Mutational analysis of a minibinder against a bacterial DUF458 domain-containing protein

The target is a bacterial DUF458 domain-containing protein.

Target sequence: MGEGSCYHSPTLGRLSFQEVVDEILAMMAAAPEAPYEVVVGTDSQIYADEVDYVSAIVVHRVGRGGRYFWRREKDERPQSLRERIYREAWLSYETAEELIRALKDRGVSGFQLEIHVDIGRNGRTRDLVEEVVGMILGVGYRVRTKPEAYAASAVADRYT

Starting binder sequence: MSREERRRIIEYIRKFLRALQEELDRLERAGDPDSREFIRALKRIMSRLREELEELEREQAQQ

This is the structural model for those sequences.
Amino acid sequence: MGEGSCYHSPTLGRLSFQEVVDEILAMMAAAPEAPYEVVVGTDSQIYADEVDYVSAIVVHRVGRGGRYFWRREKDERPQSLRERIYREAWLSYETAEELIRALKDRGVSGFQLEIHVDIGRNGRTRDLVEEVVGMILGVGYRVRTKPEAYAASAVADRYT
Amino acid sequence: MSREERRRIIEYIRKFLRALQEELDRLERAGDPDSREFIRALKRIMSRLREELEELEREQAQQ
């Protein structure tokens, strides 16, 4: 049921999660020797008494353009920064885990595509949760011999 | 922080701890010696999360 209405693309409109996976595979098939990177992240916005969580999947060829897909969840309850940090992290983890599983089921290896999870800005709670998410995802299907935190390693690479 | 909000945070931490435990169980079952340092780091992060959880649970019980 969630497959038919979960994601959106600026160019393709509404997509199921499986259609998002199909688009990623189609992009990779069009240039199979290029390096690909996927970034998963969730951000929240507050207005009135509602919090709007947006989870995004951004796929690009390193150094070139790409595509992005997003889904939105609203919560009508007020939420502190601390709660939003945990929920953003959980949503990002859940999205990345589903994506990793779907790509693994389609035969995509970590050598073909790197997945990074962006937990947002630094802070003590965010540092802890970022490390947690990186630890969980670091033992997935991705090829990593030293998985100190998948997302943390990707961020460091960006600044060098 | 409201009592309701604290309960939701506790629930997220418990979800993370369950996910970490599942990965730990899988790694220990596999028995790969190359995972030894990662298993230690994973246990350390689980301990830090448990400390956070216990603090929040104490606060919940006081009010």

All structures and outcomes described here are computed predictions, and none has been tested experimentally.

(1) The Phe16Trp mutant, built from the starting binder, is predicted to bind more strongly and becomes the parent sequence. In the binder's first helix, Phe16 lies against target Ala89, Trp90, Val132, Val133 and Ile136. Tryptophan keeps Ala89 and Trp90 but exchanges the others for target Tyr93, Met135 and Val139. The binder shifts, its Ala19 moving to target Trp90 and Tyr93 and its Leu20 to target Gly138. The larger ring probably bridges the two target helices better in this new position.

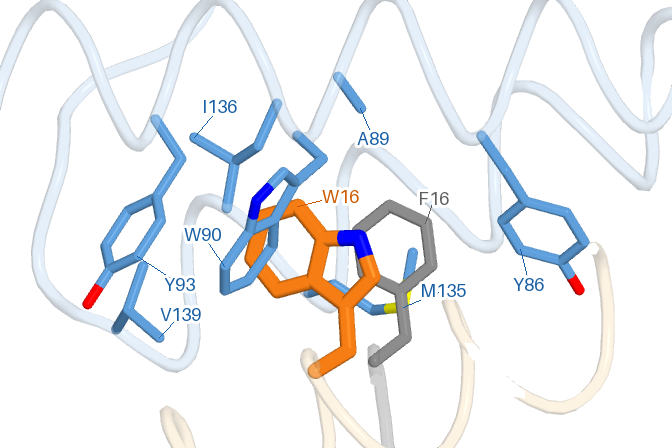
Phe16Trp, with the old side chain in gray, the new one in orange, and target residues including Trp90, Tyr93 and Met135 in blue. Only one of the repeated predictions is pictured each time, with dashes for its possible hydrogen bonds; the text follows the consensus of the predictions, so the two can differ.

(2) Tyr12Leu seems to diminish predicted affinity and is not retained. Either side chain at this first-helix position rests against target Tyr86, Arg87 and Trp90, although binder Ile9 loses its contact with target Arg82 in the mutant. That loss may matter, but the contacts at position 12 do not themselves explain the result.

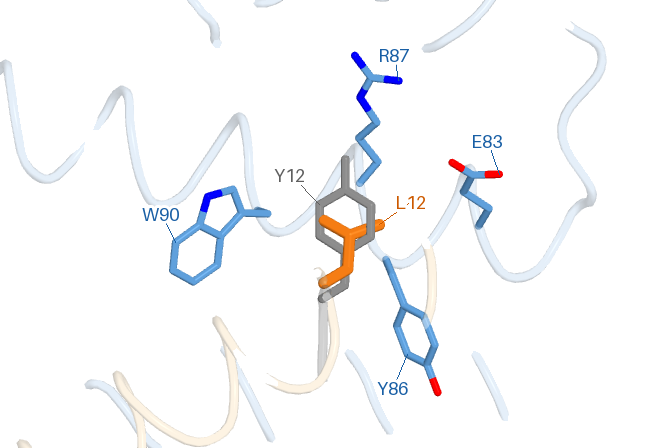
Tyr12Leu beside target Glu83, Tyr86, Arg87 and Trp90.

(3) Trp16Met makes the binder far inferior to the parent sequence in modelled binding. Methionine keeps target Trp90 but trades Ala89, Tyr93, Met135 and Val139 for Tyr86 and Val132. Binder Ala19 and Leu20 slide back to target Ile136, and binder Glu5 loses a hydrogen bond to target Ser80. A flexible hydrophobic chain apparently cannot hold the arrangement that the broad, rigid indole ring supports.

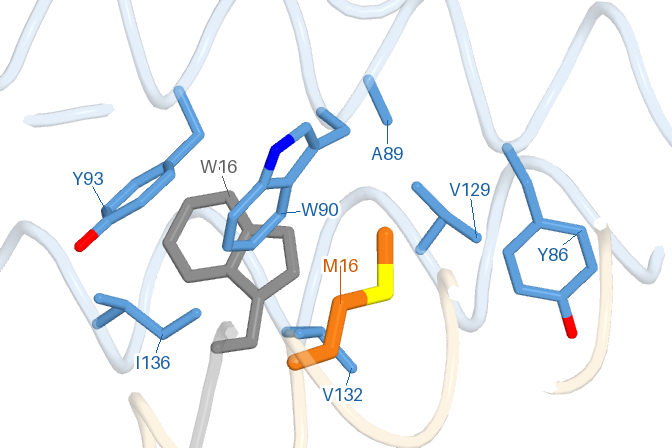
Trp16Met among target Tyr86, Trp90, Val132 and Ile136.

(4) In a word, the prediction for Met1Leu/Arg8Asn/Ala19Thr/Glu23Arg is worse. Binder Asn8 offers target Glu83 a hydrogen bond in place of a salt bridge, and binder Thr19 keeps target Tyr93 but exchanges Trp90 for Val139. Binder Arg23 hydrogen-bonds to the backbone of target Val139, while residue 1 remains peripheral. The lost charge pair is a plausible cost, though it cannot be separated from the other changes.

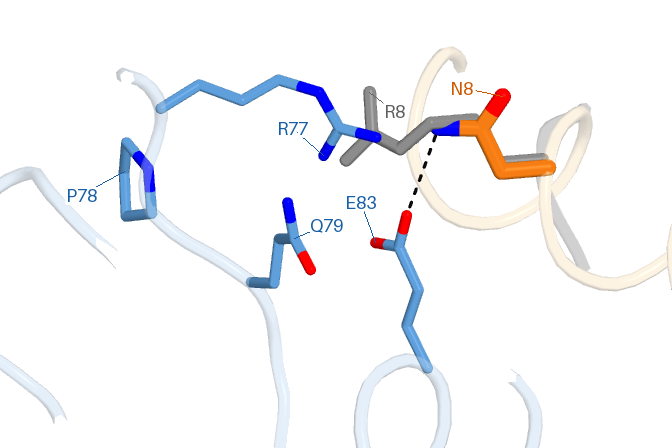
Arg8Asn near target Arg77, Pro78, Gln79 and Glu83.

(5) In the presence of Arg8His/Ile9Leu/Trp16Met, predicted binding appears greatly diminished. The mutant cannot be placed reliably on the target, so its contacts are unknown. It lacks both the arginine that pairs with target Glu83 and the tryptophan that spans the target helices. Trp16Met is very damaging alone and may be sufficient explanation.

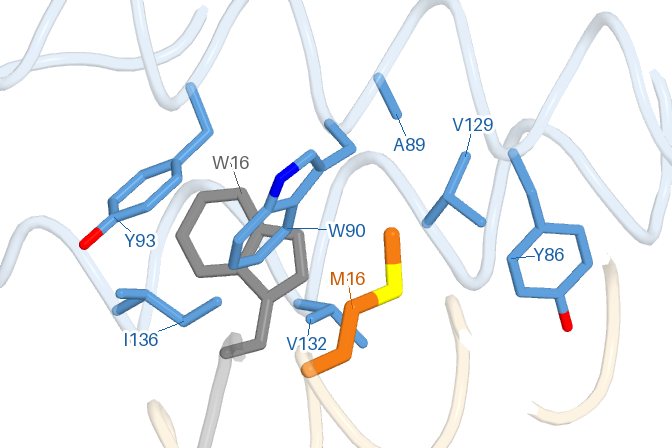
Trp16Met with target Tyr86, Ala89, Trp90 and Tyr93.

(6) The Glu23Asp mutant, modelled with the target, is seemingly a far weaker binder. Glu23 of the binder's first helix lies against target Val139, whereas the aspartate mutant has no dependable binding position. Removing a methylene group preserves the charge but draws it toward the helix, perhaps leaving it poorly placed beside a nonpolar surface. The size of the effect remains unexplained.

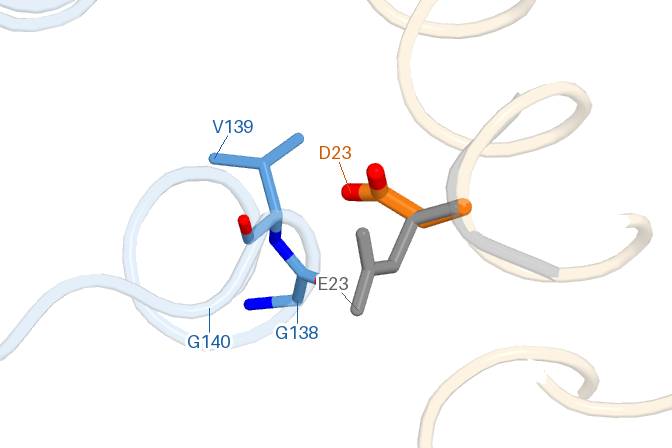
Glu23Asp, superimposed on the parent's pose, with target Gly138, Val139 and Gly140.

(7) Built from the parent sequence, the Ile9Leu/Trp16Phe/Ile45Gln/Glu52Arg mutant is predicted to be much the weaker binder. Its placement is uncertain. In the parent, Glu52 of the binder's second helix forms a salt bridge with target Arg82, so arginine here could introduce repulsion. The mutant also undoes the favorable Phe16Trp and puts a polar group at position 45, which faces target Gly134. The individual costs are unresolved.

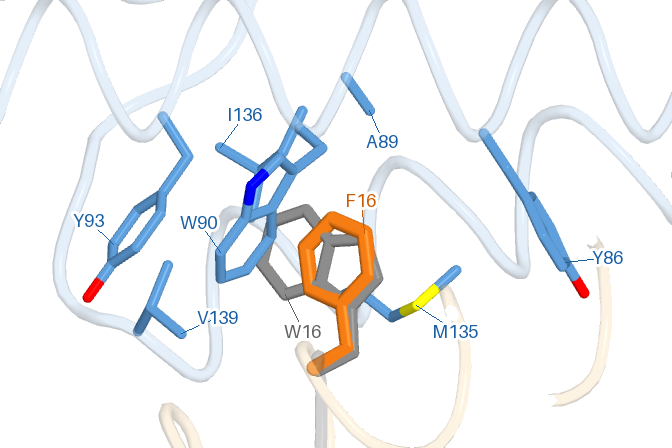
Trp16Phe among target Trp90, Tyr93, Met135 and Val139.

(8) Glu4Lys/Leu42Phe/Leu56Lys seems to reduce computed affinity sharply, and no trustworthy complex emerges. In the parent, binder Glu4 and Leu56 only graze target Arg77 and Arg82, respectively, while binder Leu42 sits against target Gly138. Lysines near those arginines may be repelled, and phenylalanine may be too bulky for the close approach that glycine allows.

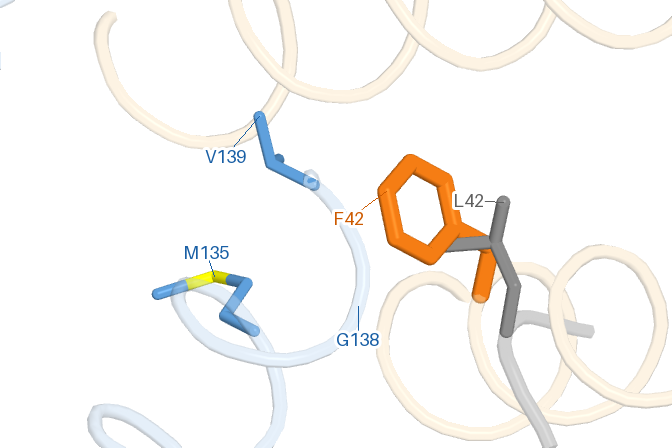
Leu42Phe beside target Met135, Gly138 and Val139.

(9) In terms of binding, Glu5Leu/Tyr12Ser/Ile13Trp/Ile45Thr is expected to be far inferior to the parent sequence. Without a reliable structure, only the old contacts offer guidance. Leucine cannot reproduce the hydrogen bond from binder Glu5 to target Ser80. Binder positions 12 and 13 both meet target Tyr86, and shrinking one while enlarging the other could spoil the fit around that ring.

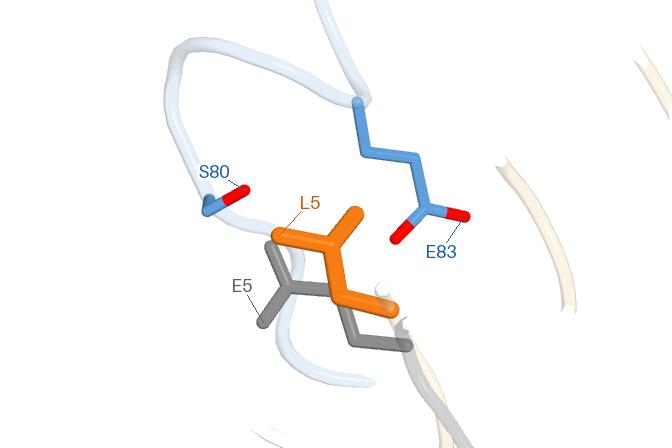
Glu5Leu, superimposed on the parent's pose, with target Ser80 and Glu83.

(10) The computed verdict on Ile9Leu/Ala19Gly/Leu42Phe is, in short, far worse. The binder's position is again undetermined. Glycine removes the methyl group with which binder Ala19 meets target Trp90 and Tyr93, and it tends to destabilize helices. Leu42Phe recurs from mutant 8, consistent with crowding at target Gly138, although neither mutant isolates it.

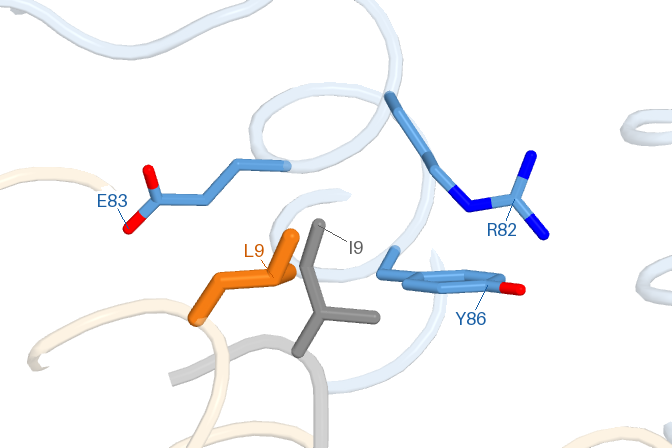
Ile9Leu beside target Arg82, Glu83 and Tyr86.

(11) With Glu5Gln/Leu20Ile/Glu23Lys present, modelled binding appears severely diminished. Binder Gln5 leaves target Ser80 for a hydrogen bond to the backbone of target Pro78, and binder Lys23 still meets target Val139. Binder Ile20 keeps target Met135 but loses Gly138 and Val139. Leucine's shape may cover this helix end better, though the charge changes could also contribute.

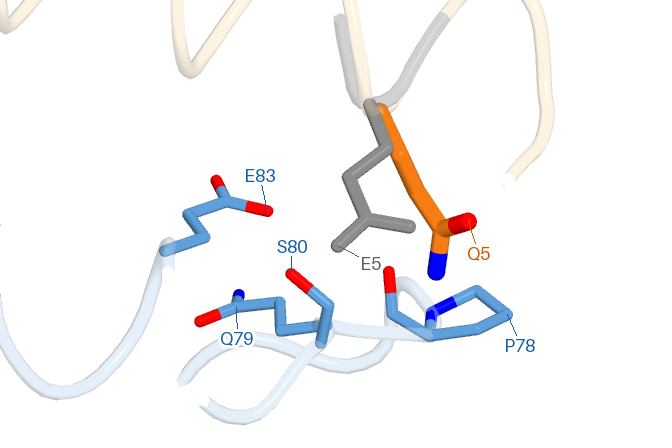
Glu5Gln near target Pro78, Gln79, Ser80 and Glu83.

(12) Modelled in complex, Glu23Asn/Leu42Ile/Ile45Val is seemingly a stronger binder, and it becomes the parent sequence. Binder Asn23 retains target Val139 and adds a hydrogen bond to the backbone of target Gly138; unlike a carboxylate, its amide can donate to a carbonyl. On the binder's second helix, Ile42 stays against target Gly138, and Val45 meets target Met135 as well as Gly134. Binder Arg8 also gains a hydrogen bond to the backbone of target Pro78. Any of these changes may contribute.

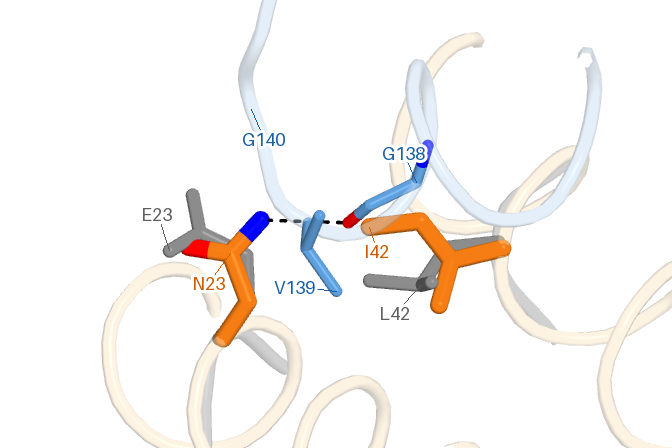
Glu23Asn and Leu42Ile with target Gly138, Val139 and Gly140.

(13) The Glu5Lys/Ile9Leu/Asn23Pro mutant, derived from this new parent, is predicted to be the weaker binder. Binder Lys5 gives up target Ser80 for a salt bridge with target Glu76, while Leu9 keeps the same partners as isoleucine. Binder Pro23 loses the hydrogen bond to target Gly138 and may distort its own helix. Such costs presumably outweigh the gains, which include a salt bridge from binder Arg8 to target Asp75.

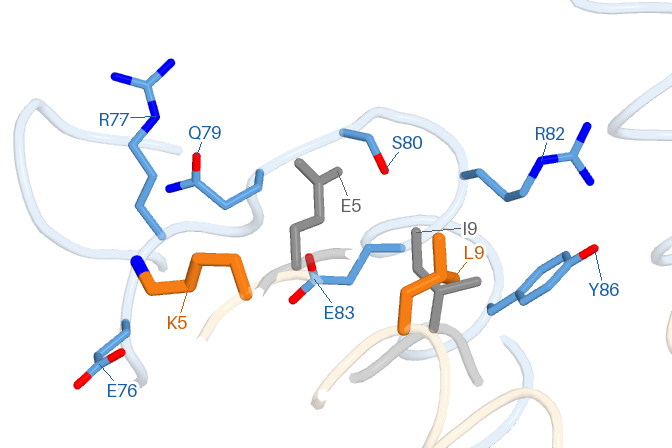
Ile9Leu and Glu5Lys near target Glu76, Ser80, Arg82 and Tyr86.

(14) Glu5Asp/Tyr12Trp/Lys15Gly seems to leave predicted affinity about the same and is not retained. Binder Trp12 keeps the tyrosine's packing partners but hydrogen-bonds to target Glu83 instead of Arg87. Binder Asp5 and Gly15 scarcely reach target Ser80 and Trp90, respectively. Either the larger ring offsets these losses, or the lost contacts matter little.

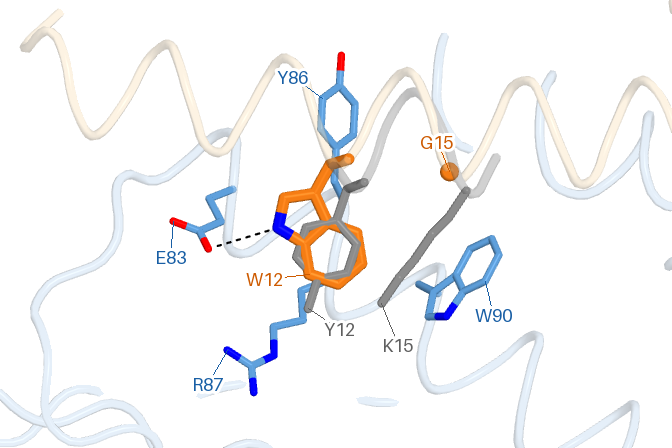
Tyr12Trp and Lys15Gly beside target Glu83, Tyr86, Arg87 and Trp90.

(15) Ile9Leu/Tyr12Leu/Ser47Ala/Glu54Ala makes the binder superior in predicted binding, and this mutant becomes the parent sequence. Both leucines keep their predecessors' packing partners, although the hydrogen bond to target Arg87 disappears. Binder Trp16 loses target Tyr93 but hydrogen-bonds to the backbone of target Tyr86, and binder Arg48 gains a salt bridge with target Glu131. Neither alanine contacts the target consistently, but both may stabilize the second helix. Since Tyr12Leu alone is unfavorable in an earlier parent, its effect either depends on context or is outweighed here.

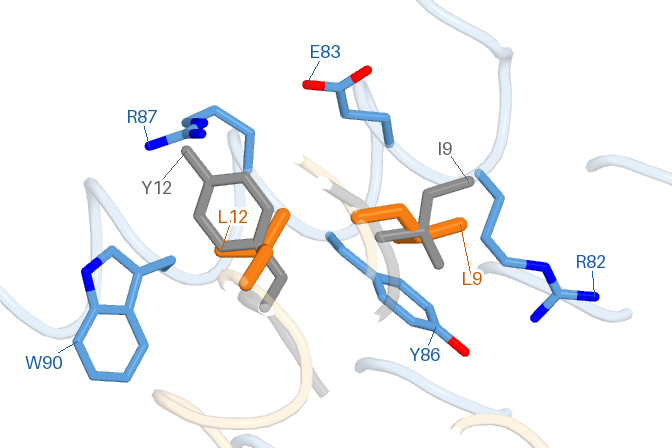
Tyr12Leu and Ile9Leu with target Arg82, Glu83, Tyr86, Arg87 and Trp90.

(16) Summed up in a word, the predicted effect of Arg48Lys is neutral, and the parent sequence stands. Lysine preserves both the packing and the salt bridge between the binder's second helix and target Glu131, suggesting that either long, positively charged side chain serves.

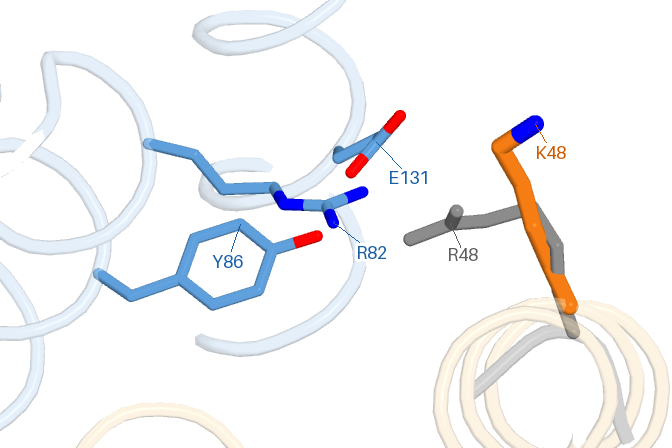
Arg48Lys near target Arg82, Tyr86 and Glu131.

(17) In the presence of Glu52Gly, computed binding appears essentially unaffected, and the mutation is not kept. Glycine forfeits a salt bridge with target Arg82 and a hydrogen bond to target Tyr86, but also removes a negative charge near target Glu131. These effects may cancel, or the polar contacts may simply be worth little.

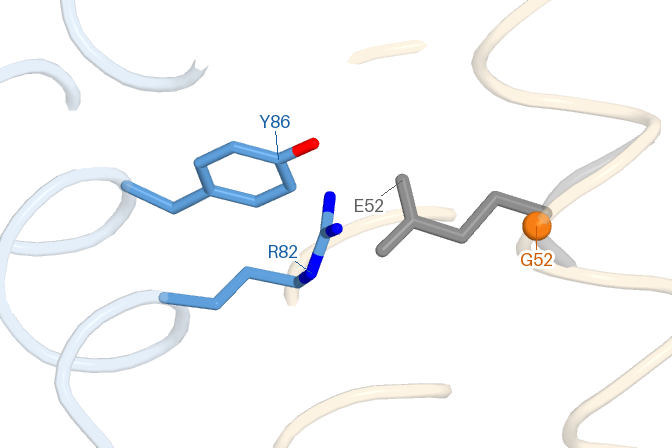
Glu52Gly beside target Arg82 and Tyr86.

(18) The Trp16Val/Asn23Met/Arg48Gln mutant, as modelled, is seemingly a far weaker binder. Binder Val16 only brushes target Trp90, Met23 lacks the hydrogen bond to target Gly138, and Gln48 loses target Glu131. The binder shifts, its Leu20 leaving target Met135 and Gly138 for Ile136. The resemblance to mutant 3 implicates the missing tryptophan, without excluding the other mutations.

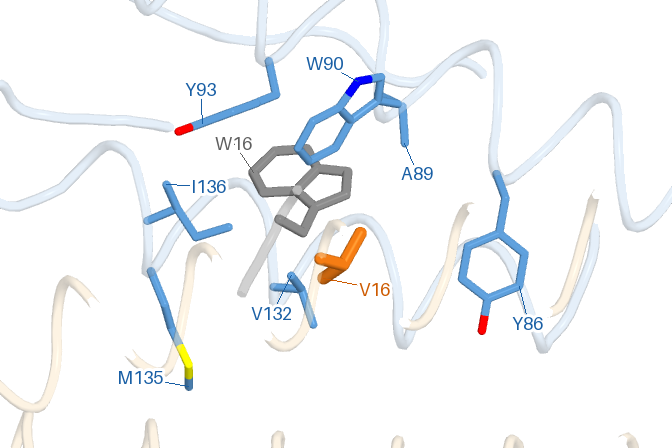
Trp16Val among target Tyr86, Trp90, Met135 and Ile136.

The best design overall is mutant 15, which is predicted to bind far better than the starting binder and has a confidently modelled interface. It carries Ile9Leu/Tyr12Leu/Phe16Trp/Glu23Asn/Leu42Ile/Ile45Val/Ser47Ala/Glu54Ala.

Final binder sequence: MSREERRRLIELIRKWLRALQENLDRLERAGDPDSREFIRAIKRVMARLREELAELEREQAQQ

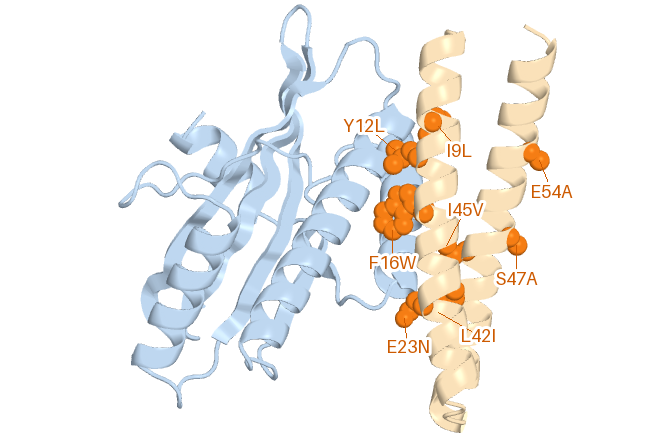
The final complex, with the target in pale blue, the binder in pale orange, and side chains that differ from the start as orange spheres.

Against this target, the predictions most clearly favor tryptophan at binder position 16, reaching from target Ala89 and Trp90 across to Met135 and Val139. Around it they favor a nonpolar face: binder Leu9, Leu12, Ile13 and Leu49 around target Tyr86, Ala19 against target Trp90 and Tyr93, and Leu20, Phe38, Ile42 and Val45 along the target stretch from Gly134 to Val139. Among polar residues, they favor binder Arg8 for target Glu83, Asn23 for the backbone of target Gly138, and arginine or lysine at position 48 for target Glu131. Most of these surrounding preferences rest on combined mutations or on contacts alone, and binder Glu52 appears dispensable despite its salt bridge.

The predictions argue against smaller side chains at binder position 16 and aspartate at 23. More tentatively, because these changes occur only in combination, they disfavor phenylalanine at 42, isoleucine at 20, polar residues at 45, glycine at 19 and proline at 23.